# Designing an antibody against a Ferroplasma NTF2 fold protein

The target is an NTF2 fold domain-containing protein from Ferroplasma: MEDRNTAAAFIREYIYHNYGGVENIRIREMKFDKYTGNWTSHTSFNDIDRSYEIAIVFNKDKIIFVKEFI

The starting antibody Fv, numbered sequentially along each chain, is: VH: EVQLVESGGGLVQPGGSLRLSCAASGFIIRFDPMNWVRQAPGKGLEWVGEIGLGLFGSTTHYAESVKGRFTISRDDSKNSLYLQMNSLKTEDTAVYYCARDPPYGVPSPNDQGREQPWGQGTTVTVSS VL: DIVMTQTPLSLSVTPGQPASISCKSSQSLVYDDGVTFLNWVLQKPGQSPQRLIYEASKRASGVPDRFSGSGSGTDFTLKISRVEAEDVGVYYCMQDLYYLTFGQGTKLEIK

Backbone model:
């Protein structure tokens, strides 16, 4: 089972470095699948121009994909 | 612009050691798995190993042919990837590339395929 | 490890004619019901490799539409509808679902 605090910190780190001018980061959901080792997360945040809601799927080795919701 | 520049290749005797470097620019290597791939003269591409994100401990993986002899590391403060090669064999003679494996679905100006560059490579020759 | 098997290993093609390259993986490259982790890579003579196709069927930026990828699961095909002189080189299929592994390569030459 992966550390939830470490996973949450990584999600924030990713958003901060890959989106500019980010505010109001809220991780709305985080799930860990013990059979695959994957985390699935849904996070909302905004910049000066718009709001975002993204899904990040990742494991200890890689980010598998990132999806933006409209 | 995303760039990868390999260096540190050279001529070395069997049983010797060599350390390769890969300097990355235009992206932060922290968020991508980084790979070493080699190509022996006249041969195809061969994966050597990978260093992953490191979120929960050790994250390196190696091809069986190099396991125990090669070590991959990275220095996030220098945005650089390294390959330490020990106990070198003539079969290790190749051009060595570093390679990025970015996630799918991430927005970019065009597409994710253009953001997976390969460097020019660095040549390692292992000969008596 | 995921084994990638490529056929043919060599092609000689008259300019303007089609070419087709097959790639098989030892296990499925589809994540869940979605993304397919299959790439096609071209190494032109004297150059570093470059990605042509990702997600089995999506062309990388700048790749001409005469290149197309298809397939899913374990069976994949790269097609070139009309081969041109600049298409010479070695074509590799590559999976990136579980680390990286490459097919043996297909050398394309102009007849």
């Amino acid at each position: 089972m992966e550390d939830r605090n470490t996973a949450a910190a990584f999600i924030r780190e990713y958003i901060y470095h890959n989106y500019g001018g980010v505010e109001n980061i809220r991780i709305r959901e985080m799930k860990f699948d013990k059979y695959t080792g994957n985390w699935t997360s849904h996070t909302s945040f905004n910049d000066i121009d718009r709001s975002y809601e993204i899904a990040i799927v990742f494991n200890k080795d890689k980010i598998i994909f990132v999806k933006e919701f409209i | 612009e995303v760039q990868l520049v390999e260096s540190g290749g050279g001529l070395v005797q069997p049983g010797g050691s060599l350390r390769l470097s890969c300097a990355a620019s235009g992206f932060i290597i922290r968020f991508d798995p980084m790979n070493w791939v080699r190509q022996a003269p006249g041969k195809g591409l061969e994966w050597v190993g990978e260093i992953g994100l490191g979120l929960f401990g050790s994250t390196t993986h190696y091809a069986e042919s190099v396991k125990g002899r090669f070590t991959i590391s990275r220095d996030d403060s220098k945005n650089s990837l390294y390959l330490q090669m020990n106990s070198l064999k003539t079969e290790d003679t190749a051009v060595y590339y570093c390679a990025r494996d970015p996630p799918y679905g991430v927005p970019s100006p065009n597409d994710q395929g253009r953001e997976q560059p390969w460097g020019q490579g660095t040549t390692v020759t292992v000969s008596s | 490890d995921i084994v990638m098997t490529q056929t043919p290993l060599s092609l000689s093609v008259t300019p303007g004619q089609p070419a087709s390259i097959s790639c098989k993986s030892s296990q499925s490259l589809v994540y869940d019901d979605g993304v397919t982790f299959l790439n096609w890579v071209l190494q032109k003579p004297g150059q570093s490799p470059q990605r042509l196709i990702y997600e089995a069927s999506k062309r990388a930026s700048g790749v001409p539409d005469r290149f197309s990828g298809s397939g899913s699961g374990t069976d994949f095909t790269l097609k070139i509808s009309r081969v041109e002189a600049e298409d010479v080189g070695v074509y590799y299929c590559m999976q990136d679902l579980y680390y990286l592994t490459f097919g043996q390569g297909t050398k394309l030459e102009i007849k």

All structures and binding outcomes here are computed predictions, and none has been measured.

## 1. Heavy Arg30→Ala/Gly52→Arg/Leu55→Phe

Heavy Arg30 in CDR-H1 lies against target Phe10 and forms a salt bridge with Glu13. In CDR-H2, Gly52 grazes target Asp61, while Leu55 meets target Phe10, Phe58 and Lys60. What happens when they become alanine, arginine and phenylalanine?

Predicted affinity falls, and the starting design remains the current lead. No reliable binding arrangement emerges. Lost charge pairing or added bulk could be responsible, but the changes cannot be separated.

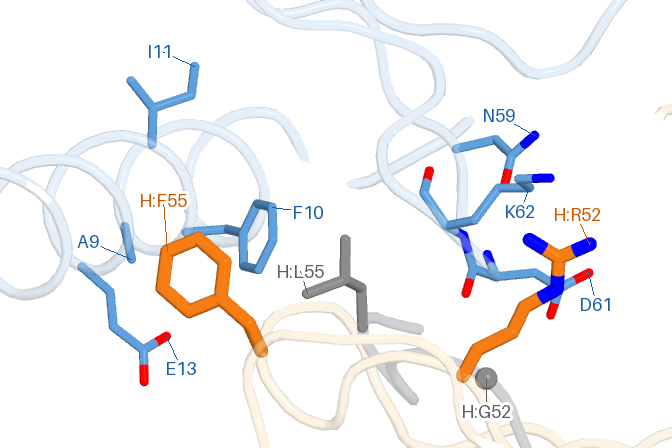
Heavy Leu55→Phe and Gly52→Arg are overlaid on the earlier pose, with old side chains gray, new ones orange and target residues, including Phe10 and Asp61, blue. Only one of the repeated predictions is pictured each time, with dashes for its possible hydrogen bonds; some don't hold up in repeat predictions, and the text doesn't count them.

## 2. Heavy Arg30→Gln/Gly54→Ile and light Tyr31→Phe

Heavy Arg30 pairs with target Glu13, and heavy Gly54 brushes target Lys60. Light Tyr31 in CDR-L1 hydrogen-bonds to target Asn38 and rests on Ile64 and Phe65. How do glutamine, isoleucine and phenylalanine fare in their places?

Together they lower predicted affinity and leave the antibody's placement uncertain. The missing charge, the bulkier loop and the lost hydroxyl are all possible causes.

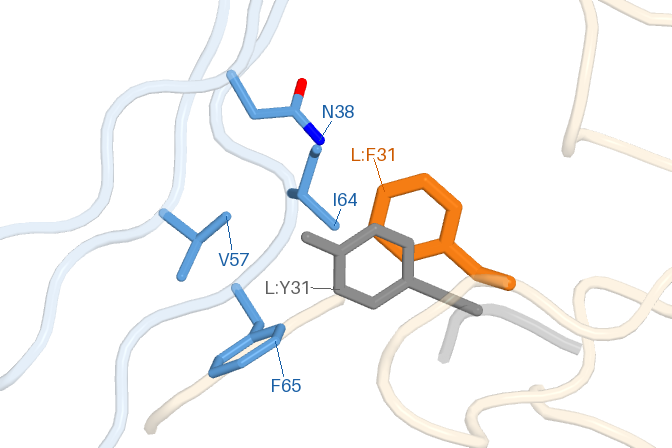
Light Tyr31→Phe is overlaid on the earlier pose beside target Asn38, Ile64 and Phe65.

## 3. Heavy Gly54→Lys

Heavy Gly54 in CDR-H2 makes only glancing contact with target Lys60. What does a lysine do here?

Predicted affinity drops, with no dependable model of the complex. The lysines may repel each other, or the loop may need glycine's flexibility, which would also fit the design containing isoleucine here.

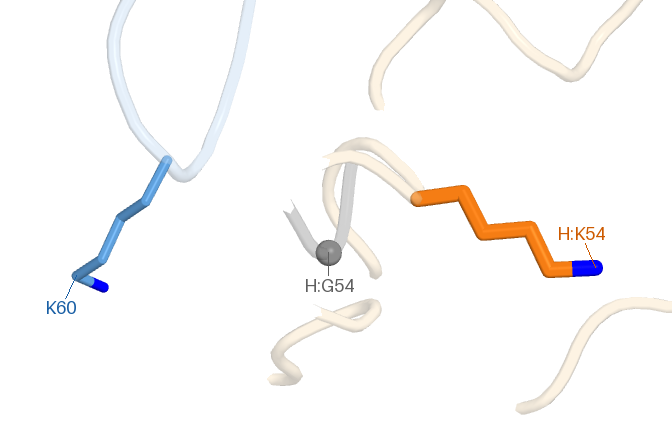
Heavy Gly54→Lys appears beside target Lys60.

## 4. Heavy Arg30→Trp

Heavy Arg30 touches both aromatic Phe10 and acidic Glu13 on a target helix. What comes of trading its charge for tryptophan's rings?

The trade lowers predicted affinity, and the binding geometry is unresolved. Tryptophan cannot form the salt bridge, a likely source of the loss.

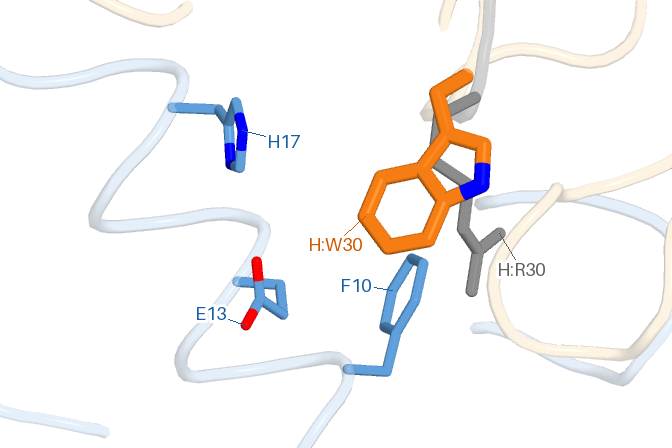
Heavy Arg30→Trp is shown with target Phe10, Glu13 and His17.

## 5. Heavy Leu53→Ile

Heavy Leu53 in CDR-H2 nestles against target Phe10, Asp61 and Lys62, with a main-chain hydrogen bond to Asp61. Does moving its side-chain branch matter?

Predicted affinity rises, and this design becomes the current lead. Isoleucine keeps the same partners, so local contacts do not explain the gain. In CDR-H3, heavy Val106 gains a backbone hydrogen bond with target Val66 and contact with Glu68, and heavy Ser108 bonds to target Asn18. Heavy Phe56 loses target Glu2. The antibody may have settled slightly differently.

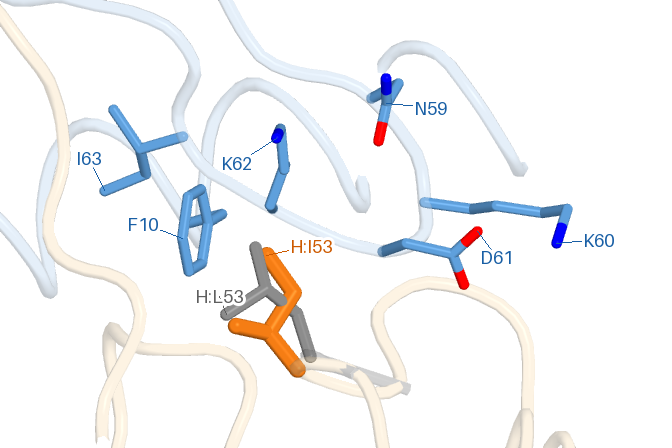
Heavy Leu53→Ile sits among target Phe10, Asp61 and Lys62.

## 6. Heavy Gly105→Ser

Heavy Gly105 in CDR-H3 skims Phe65 and Val66 on a target strand. What follows from adding serine's small side chain?

Predicted affinity falls sharply. Serine makes only faint contact with those residues and target Lys67. Light Leu97 gains a backbone hydrogen bond to target Lys62, but the newly acquired contacts of heavy Val106 and Ser108 vanish. Glycine probably permits a loop shape that lets its neighbors reach the target.

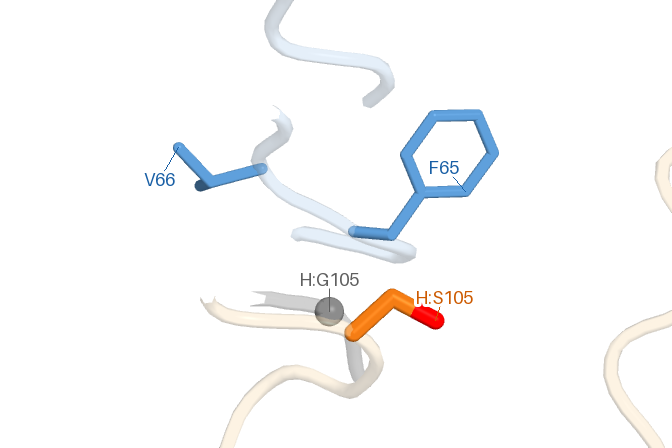
Heavy Gly105→Ser is drawn with target Phe65 and Val66.

## 7. Heavy Phe56→Lys/Thr59→Pro/Gly105→Leu

In CDR-H2, heavy Phe56 leans on target Asp3, Thr6 and Lys60, while heavy Thr59 touches Lys60 and hydrogen-bonds to Asp61. Heavy Gly105 lies by the target strand. What if they become lysine, proline and leucine?

A large fall in predicted affinity follows, without a trustworthy pose. The design removes an aromatic ring, a hydroxyl and a flexible glycine at once, so the blame cannot be assigned.

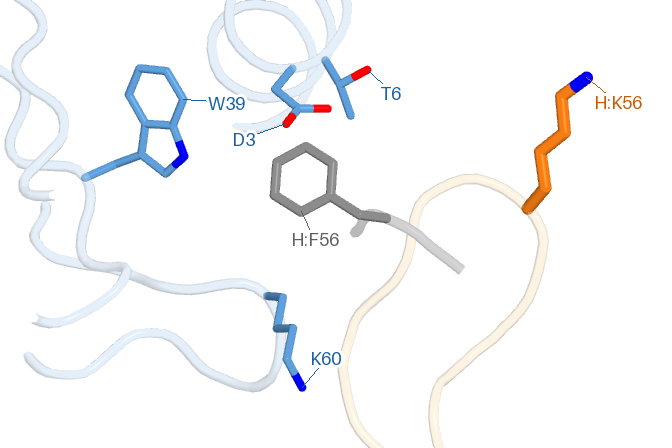
Heavy Phe56→Lys is overlaid on the earlier pose near target Asp3, Thr6 and Lys60.

## 8. Heavy Phe56→Arg

The ring of heavy Phe56 contacts target Thr6, acidic Asp3 and basic Lys60. How does arginine suit this mixed neighborhood?

Predicted affinity drops steeply, and the complex cannot be modelled with confidence. As with the lysine-containing design, a flexible positive chain seems a poor substitute for a ring, perhaps partly because target Lys60 is close.

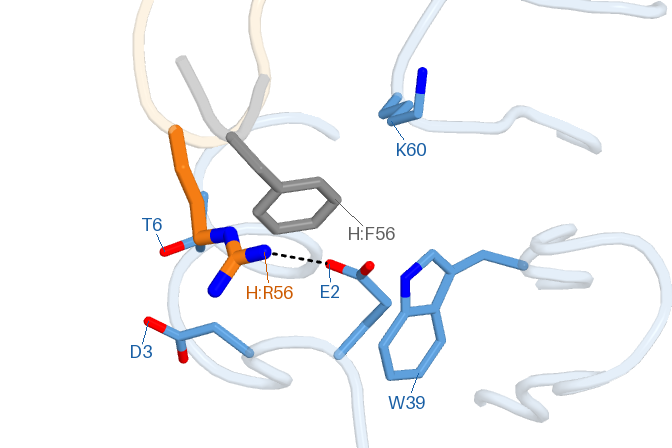
Heavy Phe56→Arg appears with target Asp3, Thr6, Trp39 and Lys60.

## 9. Light Val35→Phe

Light Val35 in CDR-L1 only just reaches target Phe65. What does a larger, aromatic side chain do?

It raises predicted affinity and is carried into the current lead. Light Phe35 now rests against target Phe65, probably burying nonpolar surface that valine was too short to cover.

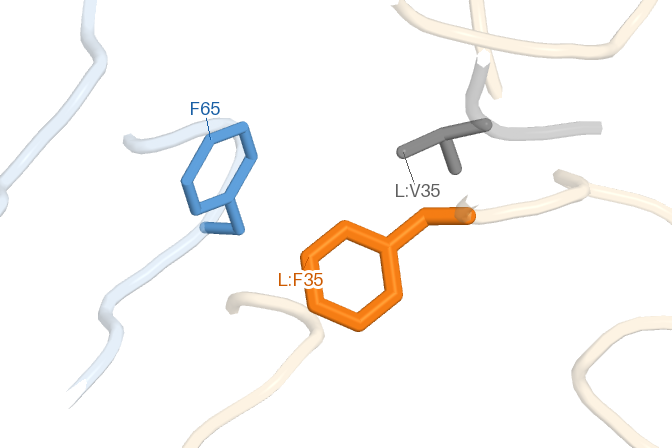
Light Val35→Phe is shown beside target Phe65.

## 10. Heavy Pro33→Ala/Asp101→Asn/Pro107→Thr

Target Lys62 contacts heavy Pro33 in CDR-H1 and forms a salt bridge with heavy Asp101 in CDR-H3. Heavy Pro107 has no consistent target partner. What results from replacing both prolines and neutralizing the aspartate?

Predicted affinity rises, and all three changes join the current lead. Heavy Ala33 and Asn101 merely graze Lys62, heavy Thr107 finds no steady contact, and light Asp33 loses target Phe65. The contacts do not explain the improvement, and no single change can take the credit.

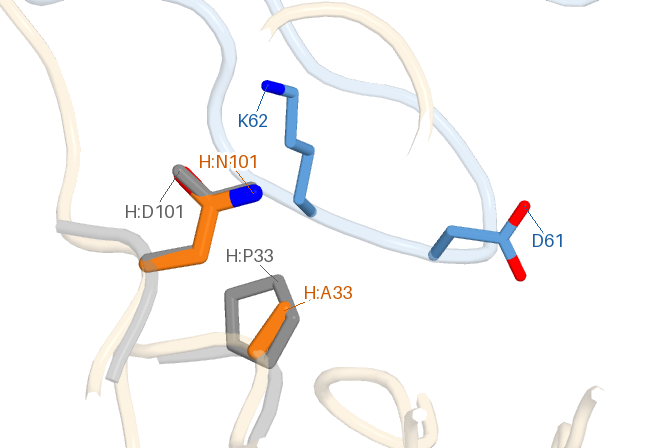
Heavy Pro33→Ala and Asp101→Asn are drawn near target Asp61 and Lys62.

## 11. Heavy Gly52→Tyr

Heavy Gly52 lies at the edge of contact with target Asp61. How does an aromatic side chain fare here?

Predicted affinity falls a long way, and no convincing pose is found. There may be no room for bulk, which would also fit the earlier design containing arginine here.

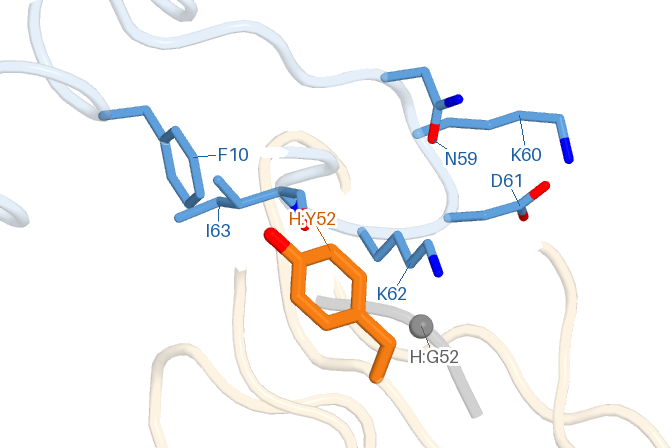
Heavy Gly52→Tyr appears with target Phe10, Asp61 and Lys62.

## 12. Heavy Ile53→Leu

Heavy Ile53 contacts target Phe10, Asp61 and Lys62 and bonds to the Asp61 backbone. What happens if the original leucine returns?

Predicted affinity is about unchanged, and the current lead keeps isoleucine. Local contacts persist while others shift. Heavy Phe56 gains target Ala7 and Trp39, for example, and heavy Thr59 loses its bond to Asp61. Isoleucine's earlier advantage seems to depend on the surrounding sequence.

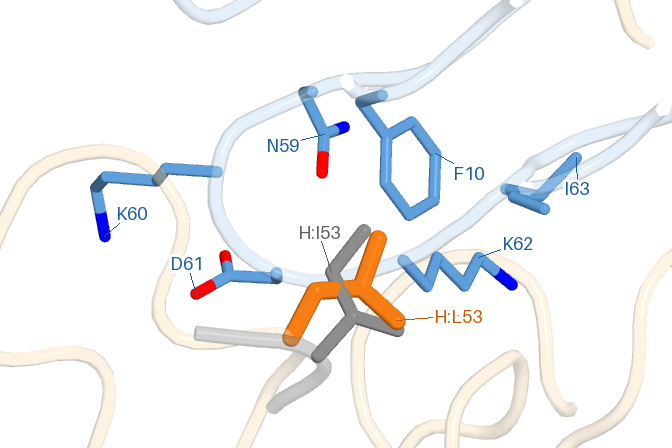
Heavy Ile53→Leu is shown among target Phe10, Asp61 and Lys62.

## 13. Heavy Arg30→Lys/Ala33→Arg/Pro103→Phe

Heavy Arg30 engages target Phe10 and Glu13, heavy Ala33 brushes target Asp61 and Lys62, and heavy Pro103 in CDR-H3 sits on target Ile63. What do lysine, arginine and phenylalanine bring?

They bring a steep fall in predicted affinity. Heavy Phe103 reaches target Tyr14 and Val66 as well as Ile63. Heavy Lys30 keeps the salt bridge but loses Phe10, and heavy Arg33 presses a positive charge against target Lys62. Repulsion is a plausible cause, though it is not tested alone.

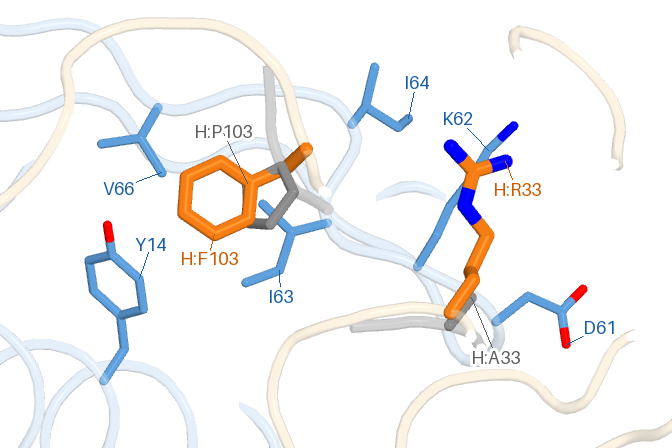
Heavy Pro103→Phe and Ala33→Arg appear with target Tyr14, Lys62, Ile63 and Val66.

## 14. Heavy Tyr104→Gly

Heavy Tyr104 in CDR-H3 lies against target Phe65 and forms backbone hydrogen bonds with Ile64 and Val66. What happens without its side chain?

Predicted affinity holds roughly level, and tyrosine stays in the current lead. Glycine loses the Phe65 contact but keeps the backbone bonds, suggesting that the main chain does the important work. Elsewhere, heavy Asn101 gains a hydrogen bond to target Lys62, while heavy Thr59 and light Leu97 lose theirs to the target.

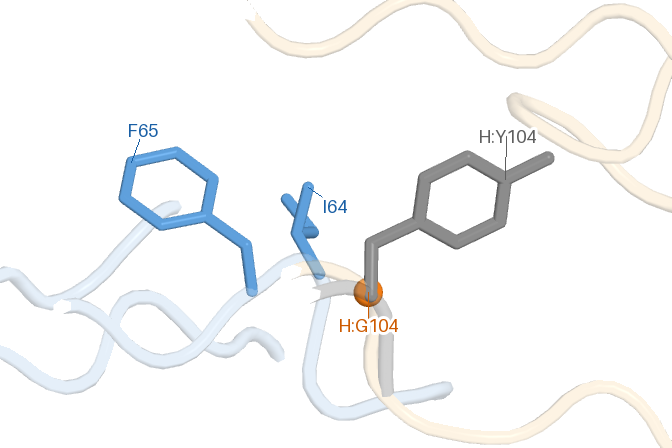
Heavy Tyr104→Gly is drawn beside target Ile64 and Phe65.

## 15. Heavy Arg30→Trp

Heavy Arg30 still spans target Phe10 and Glu13. How does tryptophan fare there in the current lead?

Predicted affinity falls heavily. Tryptophan retains Phe10 but gives up the salt bridge, and target Phe65 exchanges contact with heavy Tyr104 for light Asp33. A loss in both backgrounds suggests that arginine's combination of charge and packing matters.

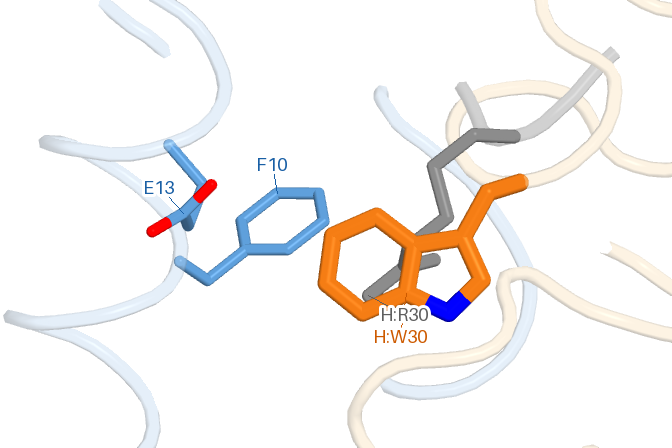
Heavy Arg30→Trp is shown with target Phe10 and Glu13.

## 16. Heavy Ile53→Asn

Heavy Ile53 touches target Phe10 and the charged Asp61 and Lys62. What does a polar residue of similar size do?

Predicted affinity declines. Asparagine keeps Phe10 and the backbone bond but no longer fits closely against Asp61 and Lys62. Although heavy Phe56 and Asn101 gain contacts, heavy Glu50 now lies near the like-charged target Asp61. Since leucine and isoleucine both serve here, nonpolar packing is probably what is missing.

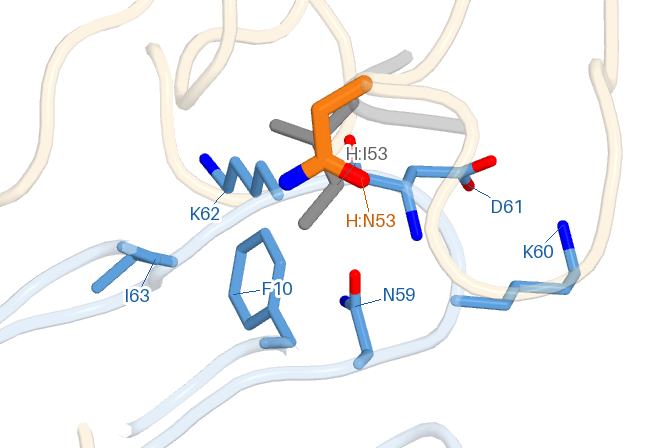
Heavy Ile53→Asn sits among target Phe10, Asp61 and Lys62.

## 17. Heavy Leu55→Phe/Phe56→Tyr/Tyr104→Ala

Heavy Leu55 meets target Thr6, Phe10, Phe58 and Lys60, heavy Phe56 covers target Asp3, Thr6 and Lys60, and heavy Tyr104 pairs with the target strand. What comes of enlarging the first two and trimming the third?

Predicted affinity stays much the same, so the current lead stands. Heavy Phe55 adds target Ala7 and Trp39. Heavy Tyr56 hydrogen-bonds to the backbone of target Met1 and Asp3 but leaves Lys60. Heavy Ala104 preserves the strand contacts, while heavy Val106 loses target Glu68. The gains and losses may cancel.

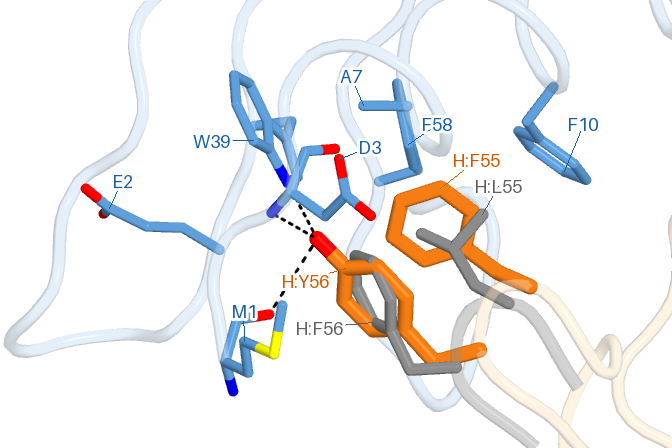
Heavy Leu55→Phe and Phe56→Tyr appear with target Met1, Asp3, Phe10 and Trp39.

## What this target wants from a binder

The best design overall is design 10, combining heavy Pro33→Ala/Leu53→Ile/Asp101→Asn/Pro107→Thr with light Val35→Phe. Its interface is confidently modelled, and its predicted affinity is far above that of the start.

Its sequence is: VH: EVQLVESGGGLVQPGGSLRLSCAASGFIIRFDAMNWVRQAPGKGLEWVGEIGIGLFGSTTHYAESVKGRFTISRDDSKNSLYLQMNSLKTEDTAVYYCARNPPYGVTSPNDQGREQPWGQGTTVTVSS VL: DIVMTQTPLSLSVTPGQPASISCKSSQSLVYDDGFTFLNWVLQKPGQSPQRLIYEASKRASGVPDRFSGSGSGTDFTLKISRVEAEDVGVYYCMQDLYYLTFGQGTKLEIK

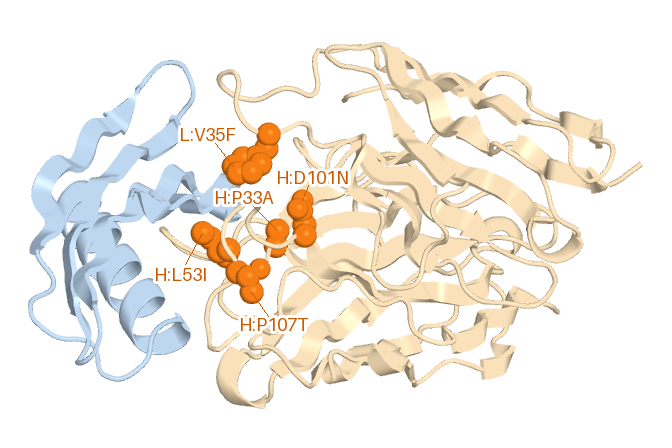
The final complex shows the target in pale blue and the antibody in pale orange, with side chains that differ from the start as orange spheres.

Against the target helix bearing Phe10 and Glu13, the predictions favor arginine at heavy 30, supplying both packing and a salt bridge. Heavy Ile28 and Phe31 also cover this helix but are untested. Between the helix and the target's Lys60–Asp61 loop, the favored side chains are isoleucine or leucine at heavy 53, a large nonpolar residue at heavy 55 and an aromatic ring at heavy 56.

Along target Ile64 to Val66, the models favor backbone pairing through heavy 104 and 106, with considerable side-chain freedom at 104. Heavy Ser108 to Asn110 extend the interface to target His17, Asn18 and Tyr19. Light Tyr31, Phe35 and Phe37 give aromatic cover to target Ile64 and Phe65, with the clearest evidence for Phe35.

The predictions disfavor replacing the glycines at heavy 52, 54 and 105, placing a polar residue at heavy 53, and adding positive charge at heavy 56 or, less certainly, heavy 33. A salt bridge to target Lys62 appears dispensable, whereas every design that gives up the one to Glu13 loses predicted affinity.